The target is a DUF1828 domain-containing protein, possibly a single domain of it: MNFSKATITGMNGKQFTEYLTPFKDDVGDNVTFVYDTDIKAYTDDAYCMFELTNAGISDDYQHRIMQKVADKYGCKFSDDELLSNESTALLQAMLAVYAWIKLKEME

The starting binder is a nanobody, numbered sequentially along its chain: QVQLQESGGGLVQAGGSLRLSCATSTHAFSRYAMAWFRQAPGKEREFVAVLSSSGIRADYANSVKNRFTISRDNAKNTVYLQMNSLKPEDTAVYYCAAGPGLRRLQNPNKVDNWGQGTQVTVSS

Structure prediction before any mutation:
Amino acid sequence: MNFSKATITGMNGKQFTEYLTPFKDDVGDNVTFVYDTDIKAYTDDAYCMFELTNAGISDDYQHRIMQKVADKYGCKFSDDELLSNESTALLQAMLAVYAWIKLKEME
Amino acid sequence: QVQLQESGGGLVQAGGSLRLSCATSTHAFSRYAMAWFRQAPGKEREFVAVLSSSGIRADYANSVKNRFTISRDNAKNTVYLQMNSLKPEDTAVYYCAAGPGLRRLQNPNKVDNWGQGTQVTVSS
């Protein structure tokens, strides 16, 4: 699946590629993720943790959710970010987090 | 909503040092990536430094690398910019910024929240 992309240029000459997907996050915005050439990985750029925080989830619970999701989809969770060298694995993990948030809100 | 308040600006001679602070009023500070930007008169606001929410990763504009250090104290809900070896070209209003991701935050159009700014003037 090919997604639209745009370059984010850091001021020190670093370049990040942001990918726009047609999928929606927990608040209805299009899901995006980033490729970071320095670490050679796709990342959510810590957006899942940010959305868990905005949903009122405690810090300890956030970390447990993120680690379980990372393990289930073969991603790494490090420095509050999901990481993968496979964009589909990253996207599946991100979508699982957003779905969990939506189900929690329905309680 | 994150409220950001910069302080520590002032007049300093070239070669000198200054430390800026940015205090937040939110208990959610530890979840934000934090950045400093600056704007000289007649110029666009430009990226200076960014620090991840965990404090483990930092990134800097080339013009300030090895002279400036960004850090955070989550117990005080404060981010700092230590500015050493200051040059007249560093003269600008310095702005604190917050957002979810270290990479996206380097683009000013992705910034969720800005502070009001603090003036730094470096005389020769």

All structures and outcomes here are computed predictions, and none has been confirmed by experiment.

## Step 1: R103L+R104I

The calculation strongly disfavors R103L+R104I. In the binder's CDR3, Arg103 forms salt bridges with the target's Asp36, Asp45 and Glu81, while Arg104 pairs with Glu18 and Asp45 and hydrogen-bonds to Thr32 and Asp44. Leucine and isoleucine keep the backbone bonds to Asp45 but otherwise offer only nonpolar contact. Leaving this acidic patch without either arginine probably explains the loss, though their shares cannot be separated.

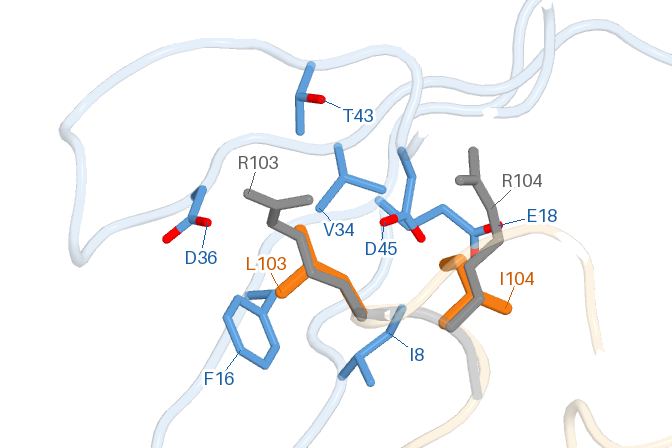
R103L+R104I near the target's Glu18, Asp36 and Asp45, with old side chains in gray, new ones in orange and target residues in blue. These views use one predicted model apiece and draw its polar contacts as dashes; the text counts only contacts that most of the models share.

## Step 2: A28L

Predicted affinity rises with A28L. Ala28, in CDR1, has no consistent contact with the target, whereas leucine reaches Phe50, Thr53 and Asn54 on a target helix. The longer side chain probably helps by covering surface that alanine leaves open. This design becomes the baseline.

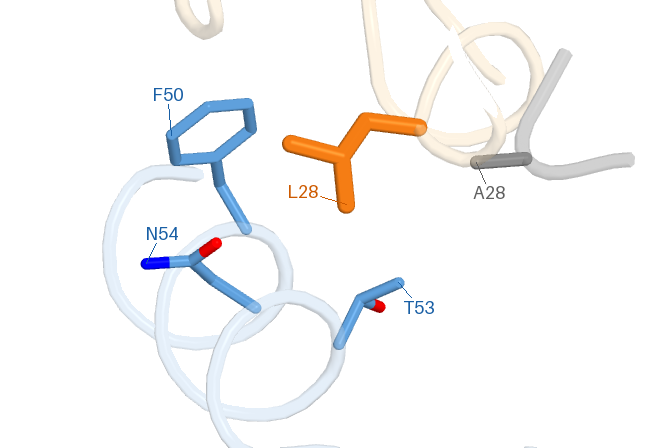
A28L beside the target's Phe50, Thr53 and Asn54.

## Step 3: S54T+R103V

S54T+R103V comes out ahead in the prediction. In CDR2, Ser54's hydrogen bond to the target's Asp79 gives way to threonine resting against Asp79 and Asp80. Val103 loses arginine's salt bridges but still meets the target's Phe16, Val34, Asp36 and Asp45, and the binder's Arg57 gains a salt bridge to target Asp38. Position 103 apparently can do without a charge. Neither replacement can be credited alone, and both join the baseline.

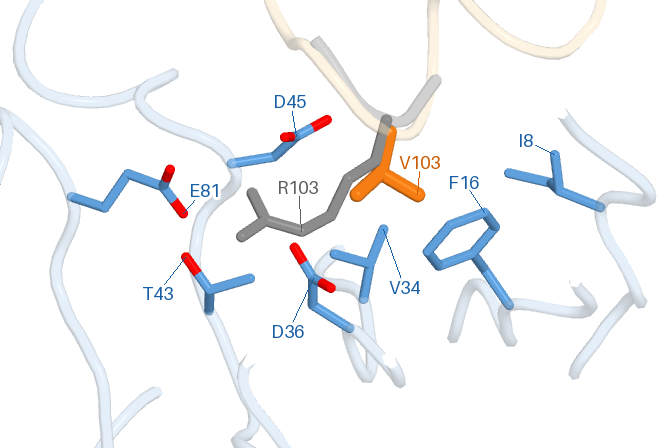
R103V among the target's Phe16, Val34, Asp36 and Asp45.

## Step 4: L102G+Q106V

L102G+Q106V ranks far lower than the baseline. Gly102 preserves the CDR3 backbone bond to the target's Asp45, but Val106 only grazes the strand where glutamine touches Gly10 and hydrogen-bonds to the Met11 backbone. The binder's Asp59 and Tyr60 also lose their hold on the target's Met11 and Asn12, respectively. A poorer fit along this strand, a floppier loop, or both may be responsible.

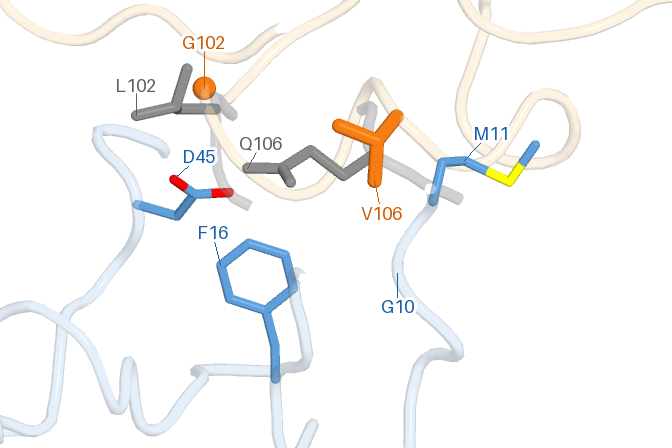
L102G+Q106V with the target's Gly10, Met11, Phe16 and Asp45.

## Step 5: L28N+D59G

L28N+D59G is predicted to be harmless but no improvement, so the baseline stays. Asn28 still touches the target's Thr53 and hydrogen-bonds to Asn54. In CDR2, removing the binder's Asp59 sacrifices a salt bridge to target Lys14 but also removes a like charge near target Asp38. These effects may cancel, as bonds to the target's Asn12 also rearrange.

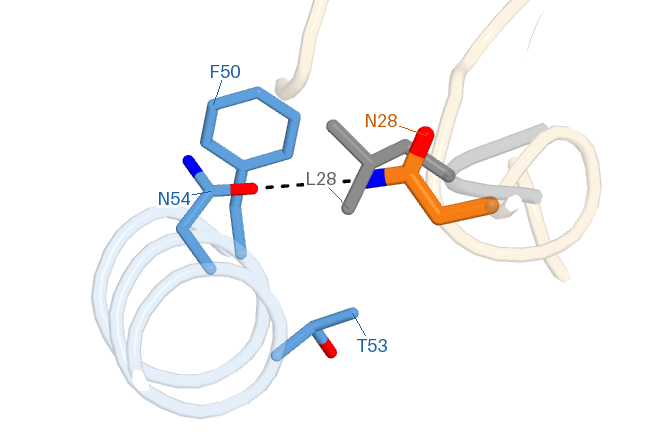
L28N next to the target's Phe50, Thr53 and Asn54.

## Step 6: L28W+G101S

With L28W+G101S, predicted affinity falls sharply. Trp28 keeps leucine's contact with the target's Thr53 but loses Asn54. In CDR3, Ser101 hydrogen-bonds to target Asp45, which glycine only brushes, yet the binder's Arg104 loses its contact with Val34 and its bonds to the Thr32 and Asp44 backbones. A side chain at 101 may distort the loop, although the bulky tryptophan could also contribute.

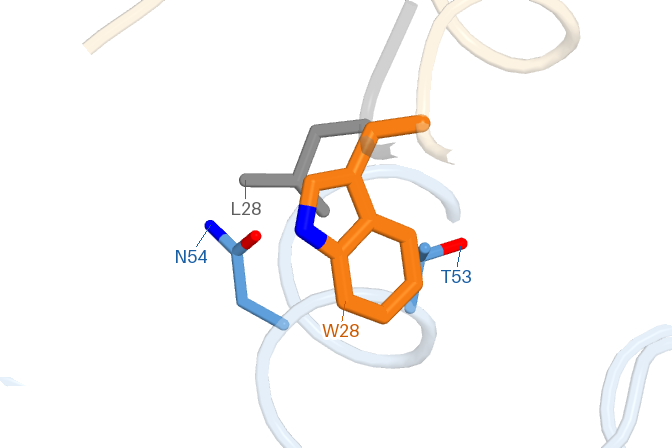
L28W alongside the target's Thr53 and Asn54.

## Step 7: Q106Y

Q106Y leaves the ranking essentially unchanged and is not carried forward. Tyrosine gives up glutamine's hydrogen bond to the target's Met11 backbone and lies against Gly10 and Phe16, while the binder's Val103 and Lys110 gain contact with target Ile8. The added nonpolar contact seems to offset the losses, which include binder Arg57's salt bridge to Asp38.

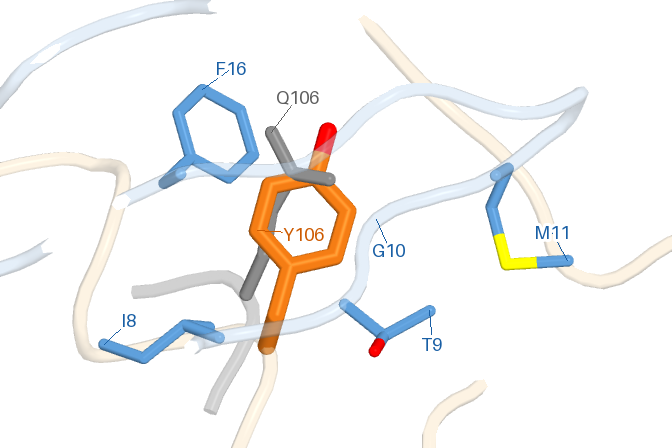
Q106Y near the target's Ile8, Gly10, Met11 and Phe16.

## Step 8: V103H

V103H is predicted to be very harmful. Histidine touches the same target residues as valine and even adds hydrogen bonds to Asp36 and Asp45. Elsewhere, however, the binder's Arg57, Asn62 and Gln106 lose interactions with the target's Glu81, Asn12 and Gly10, respectively. The rigid polar ring may sit awkwardly beside Phe16 and Val34 and shift the binder, a reminder that extra hydrogen bonds need not mean a better fit.

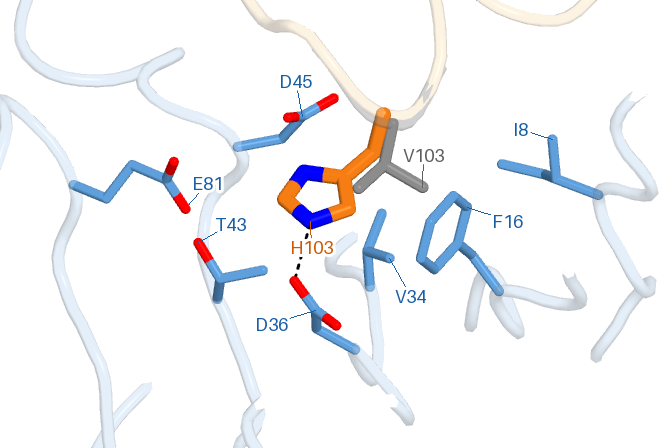
V103H amid the target's Phe16, Val34, Asp36 and Asp45.

## Step 9: P100V+L102F+K110R

The calculation favors P100V+L102F+K110R, and all three CDR3 replacements enter the baseline. Each keeps its predecessor's role: Val100 rests against the target's Tyr47 and Phe50, Phe102 makes the backbone bond to Asp45, and Arg110 pairs with Glu18. The binder's Arg104 gains closer contact with Asp45, while Arg57 loses its bridge to Glu81. These small shifts do not clearly explain the gain or single out one replacement.

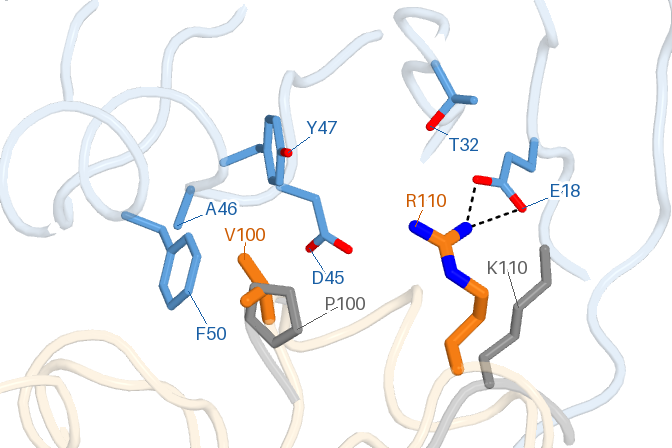
P100V and K110R with the target's Glu18, Tyr47 and Phe50.

## Step 10: R104K+N107H

R104K+N107H comes out behind in the prediction. His107 touches the target's Ile8 just as asparagine does. Lys104 keeps the positive charge, yet loses the salt bridges to the target's Glu18 and Asp45 and the hydrogen bonds to Thr32 and Asp44. That makes it the likelier cause: arginine's broad guanidinium group can engage several oxygens in a geometry that lysine's amine cannot copy.

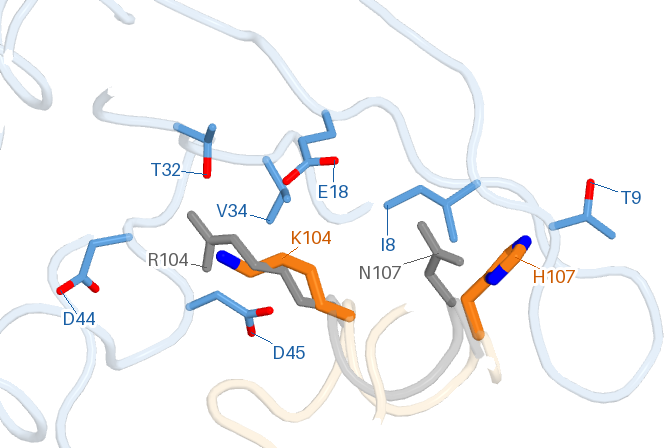
R104K+N107H near the target's Ile8, Glu18, Thr32, Asp44 and Asp45.

## Step 11: V50I

The prediction is indifferent to V50I. At this CDR2 position, valine and isoleucine both lean against the target's Met11. Either branched, nonpolar side chain suits a methionine, and the extra carbon finds no new partner. The baseline keeps valine.

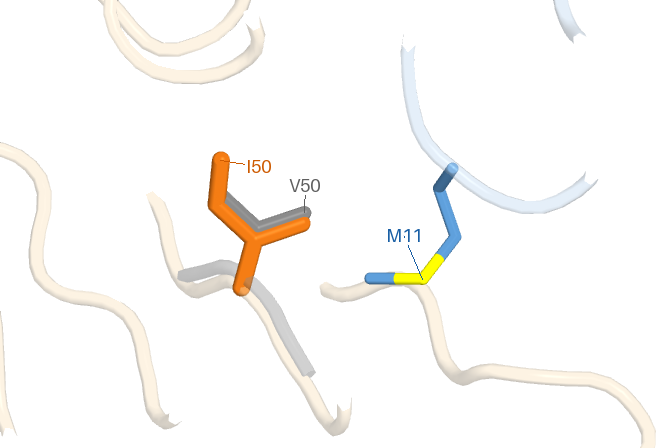
V50I beside the target's Met11.

## Step 12: R31N+R57Y+R104N

R31N+R57Y+R104N is heavily disfavored by the calculation. The variant cannot be placed reliably on the target, so its contacts are unknown. In the baseline, CDR1's Arg31 pairs with the target's Asp59 and Asp80, Arg57 with Asp36 and Asp38, and Arg104 with Glu18 and Asp45. Neutralizing them together plausibly removes too much attraction to this acidic surface.

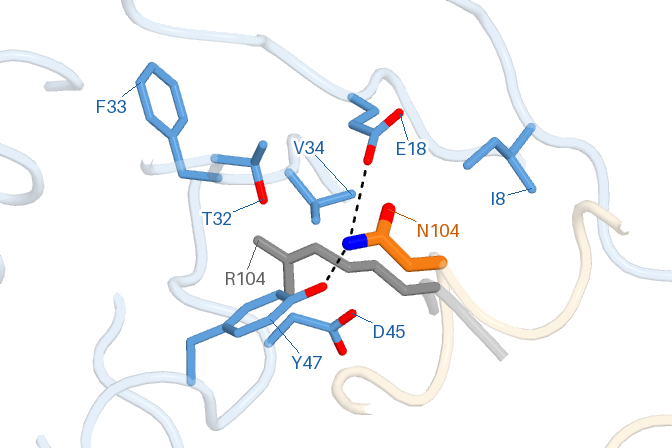
Position 104, the site of R104N, with the target's Glu18, Thr32, Val34 and Asp45.

## Step 13: V103L

V103L ranks level with the baseline, which retains valine. Leucine meets the same target residues, Phe16, Val34, Asp36 and Asp45, and keeps the backbone bond to Asp45. Either aliphatic side chain appears to fit. In hindsight, this points to the loss of Arg104 as the main problem in step 1, although the surrounding sequence has since changed.

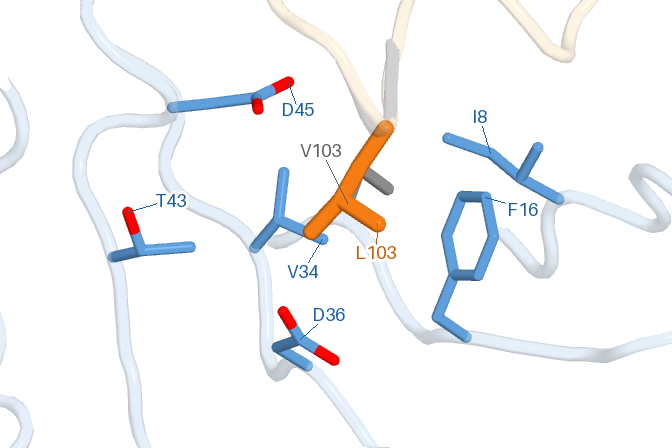
V103L among the target's Phe16, Val34, Asp36 and Asp45.

## Step 14: G101Q

Predicted affinity falls steeply with G101Q. Where glycine hardly meets the target, glutamine touches Asp45 and Tyr47 and hydrogen-bonds to the Asp44 backbone. Farther off, though, the binder's Leu28 loses the target's Thr53 and Asn54, and framework Phe47 loses Gly10. As with serine in step 6, local gains accompany losses elsewhere, suggesting that the loop needs glycine's small size or backbone freedom.

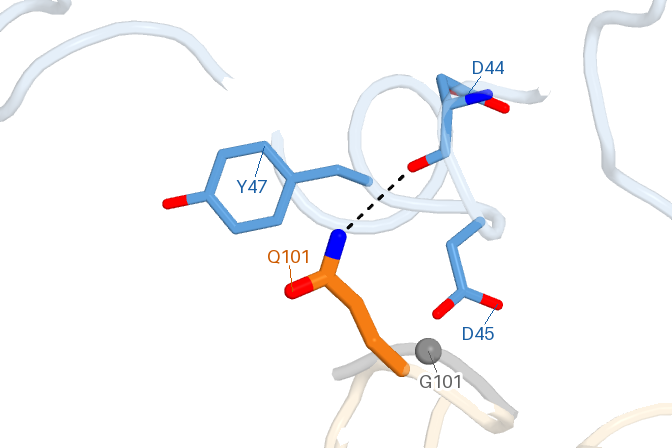
G101Q by the target's Asp44, Asp45 and Tyr47.

## Step 15: Q106W

Q106W ranks lower than the baseline. Tryptophan covers the target's Gly10, Met11 and Phe16, without glutamine's hydrogen bond. Meanwhile the binder's Phe47 loses Gly10, and its Val50 and Asp59 lose Met11. Since tyrosine drops the same hydrogen bond at no net cost, the likelier trouble is that the larger ring crowds these neighbors off the strand.

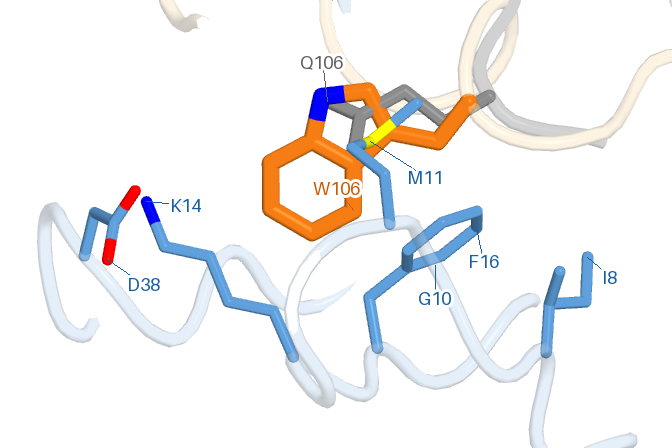
Q106W against the target's Gly10, Met11 and Phe16.

## Step 16: Q106L

Q106L is predicted to be harmful. Leucine leaves the target's Gly10, touches Asn12 and bonds to Met11 backbone to backbone. The binder's Phe47, Val50 and Asp59 lose the same contacts as with tryptophan, and new ones, such as binder Phe37 with target Met11, apparently do not compensate. Bulk is therefore not the whole story, and preserving the arrangement around Gly10 and Met11 seems to matter more.

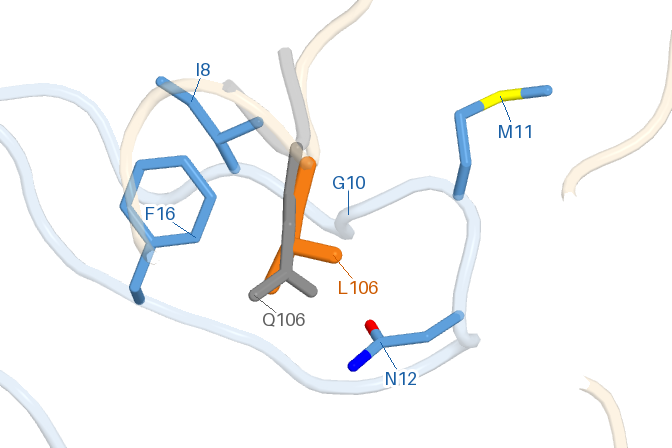
Q106L near the target's Gly10, Met11 and Asn12.

## Step 17: L28F+R31N

The calculation neither favors nor disfavors L28F+R31N, and the baseline stands. Phe28 covers the target's Phe50, Thr53 and Asn54 as leucine does. Asn31 loses arginine's salt bridges to the target's Asp59 and Asp80, but keeps a hydrogen bond to Thr53 and adds one to the Met49 backbone. Unless phenylalanine masks a cost, Arg31's charge is dispensable, which directs suspicion in step 12 toward positions 57 and 104.

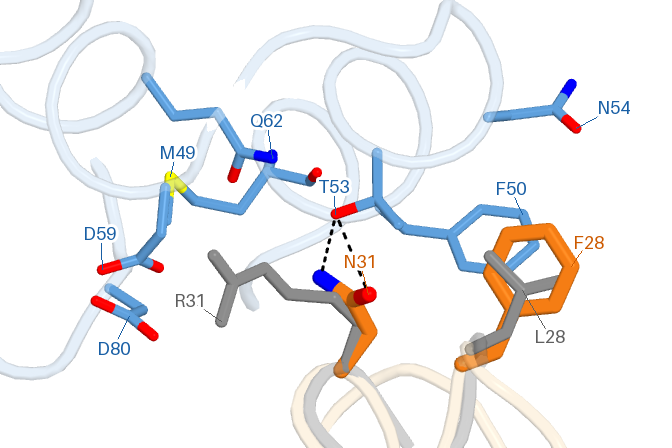
L28F+R31N with the target's Met49, Phe50, Thr53, Asn54, Asp59 and Asp80.

## Step 18: V103P+N107D

V103P+N107D comes out far behind, and the prediction finds no dependable binding arrangement. Proline lacks a backbone NH and restricts the loop, so it could break Val103's backbone bond to the target's Asp45. Asp107 would put a negative charge where asparagine touches the target's nonpolar Ile8. Either is a plausible cause, but no contacts are available to decide.

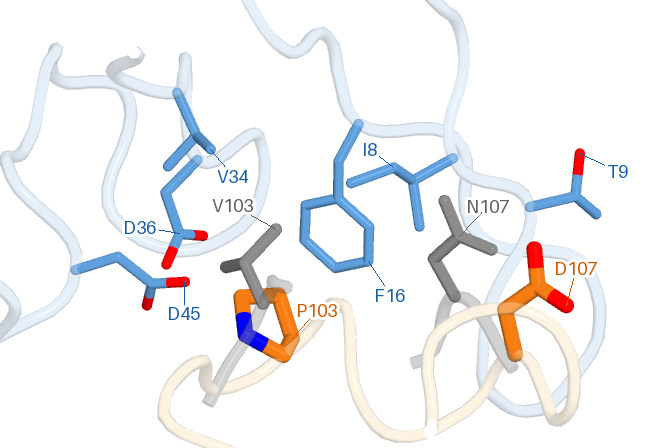
V103P+N107D laid onto the baseline's pose, near the target's Ile8, Phe16, Val34 and Asp45.

## The best design and what the target wants

The best design is the baseline from step 9, carrying A28L+S54T+P100V+L102F+R103V+K110R. It ranks far higher than the start, and its interface is predicted with confidence.

Its sequence is: QVQLQESGGGLVQAGGSLRLSCATSTHLFSRYAMAWFRQAPGKEREFVAVLSSTGIRADYANSVKNRFTISRDNAKNTVYLQMNSLKPEDTAVYYCAAGVGFVRLQNPNRVDNWGQGTQVTVSS

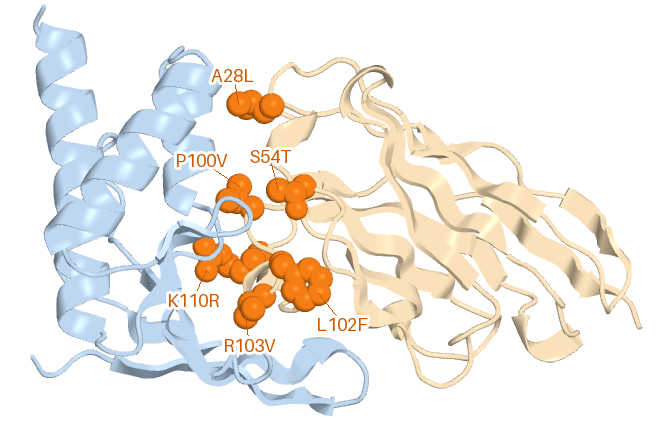
The final complex, with the target in pale blue, the binder in pale orange and side chains that differ from the start as orange spheres.

The predictions favor a CDR3 whose backbone at positions 102 to 104 bonds to the target's Asp45. Arg104 appears central, linking the target's Glu18, Thr32, Asp44 and Asp45, and every variant lacking it ranks lower, though none replaces it alone. Binder position 103 suits valine or leucine against target Phe16 and Val34, and 101 is best left as glycine. Position 106 takes glutamine or tyrosine beside the target's Gly10 and Met11, where the binder's Phe47 and Val50 add nonpolar contact.

Around this core, the predictions favor leucine at binder position 28 against the target helix, with phenylalanine or asparagine tolerated in combination with other replacements. The best design also sets Val100 against the target's Tyr47 and Phe50, Thr54 against Asp79 and Asp80, and Arg57 and Arg110 opposite acidic residues, although their individual contributions are untested.

The predictions argue against histidine at binder position 103, tryptophan or leucine at 106, a side chain at 101, removing several arginines at once, and Pro103 combined with Asp107. Above all, they disfavor replacements that gain local contacts while dislodging the rest of the interface.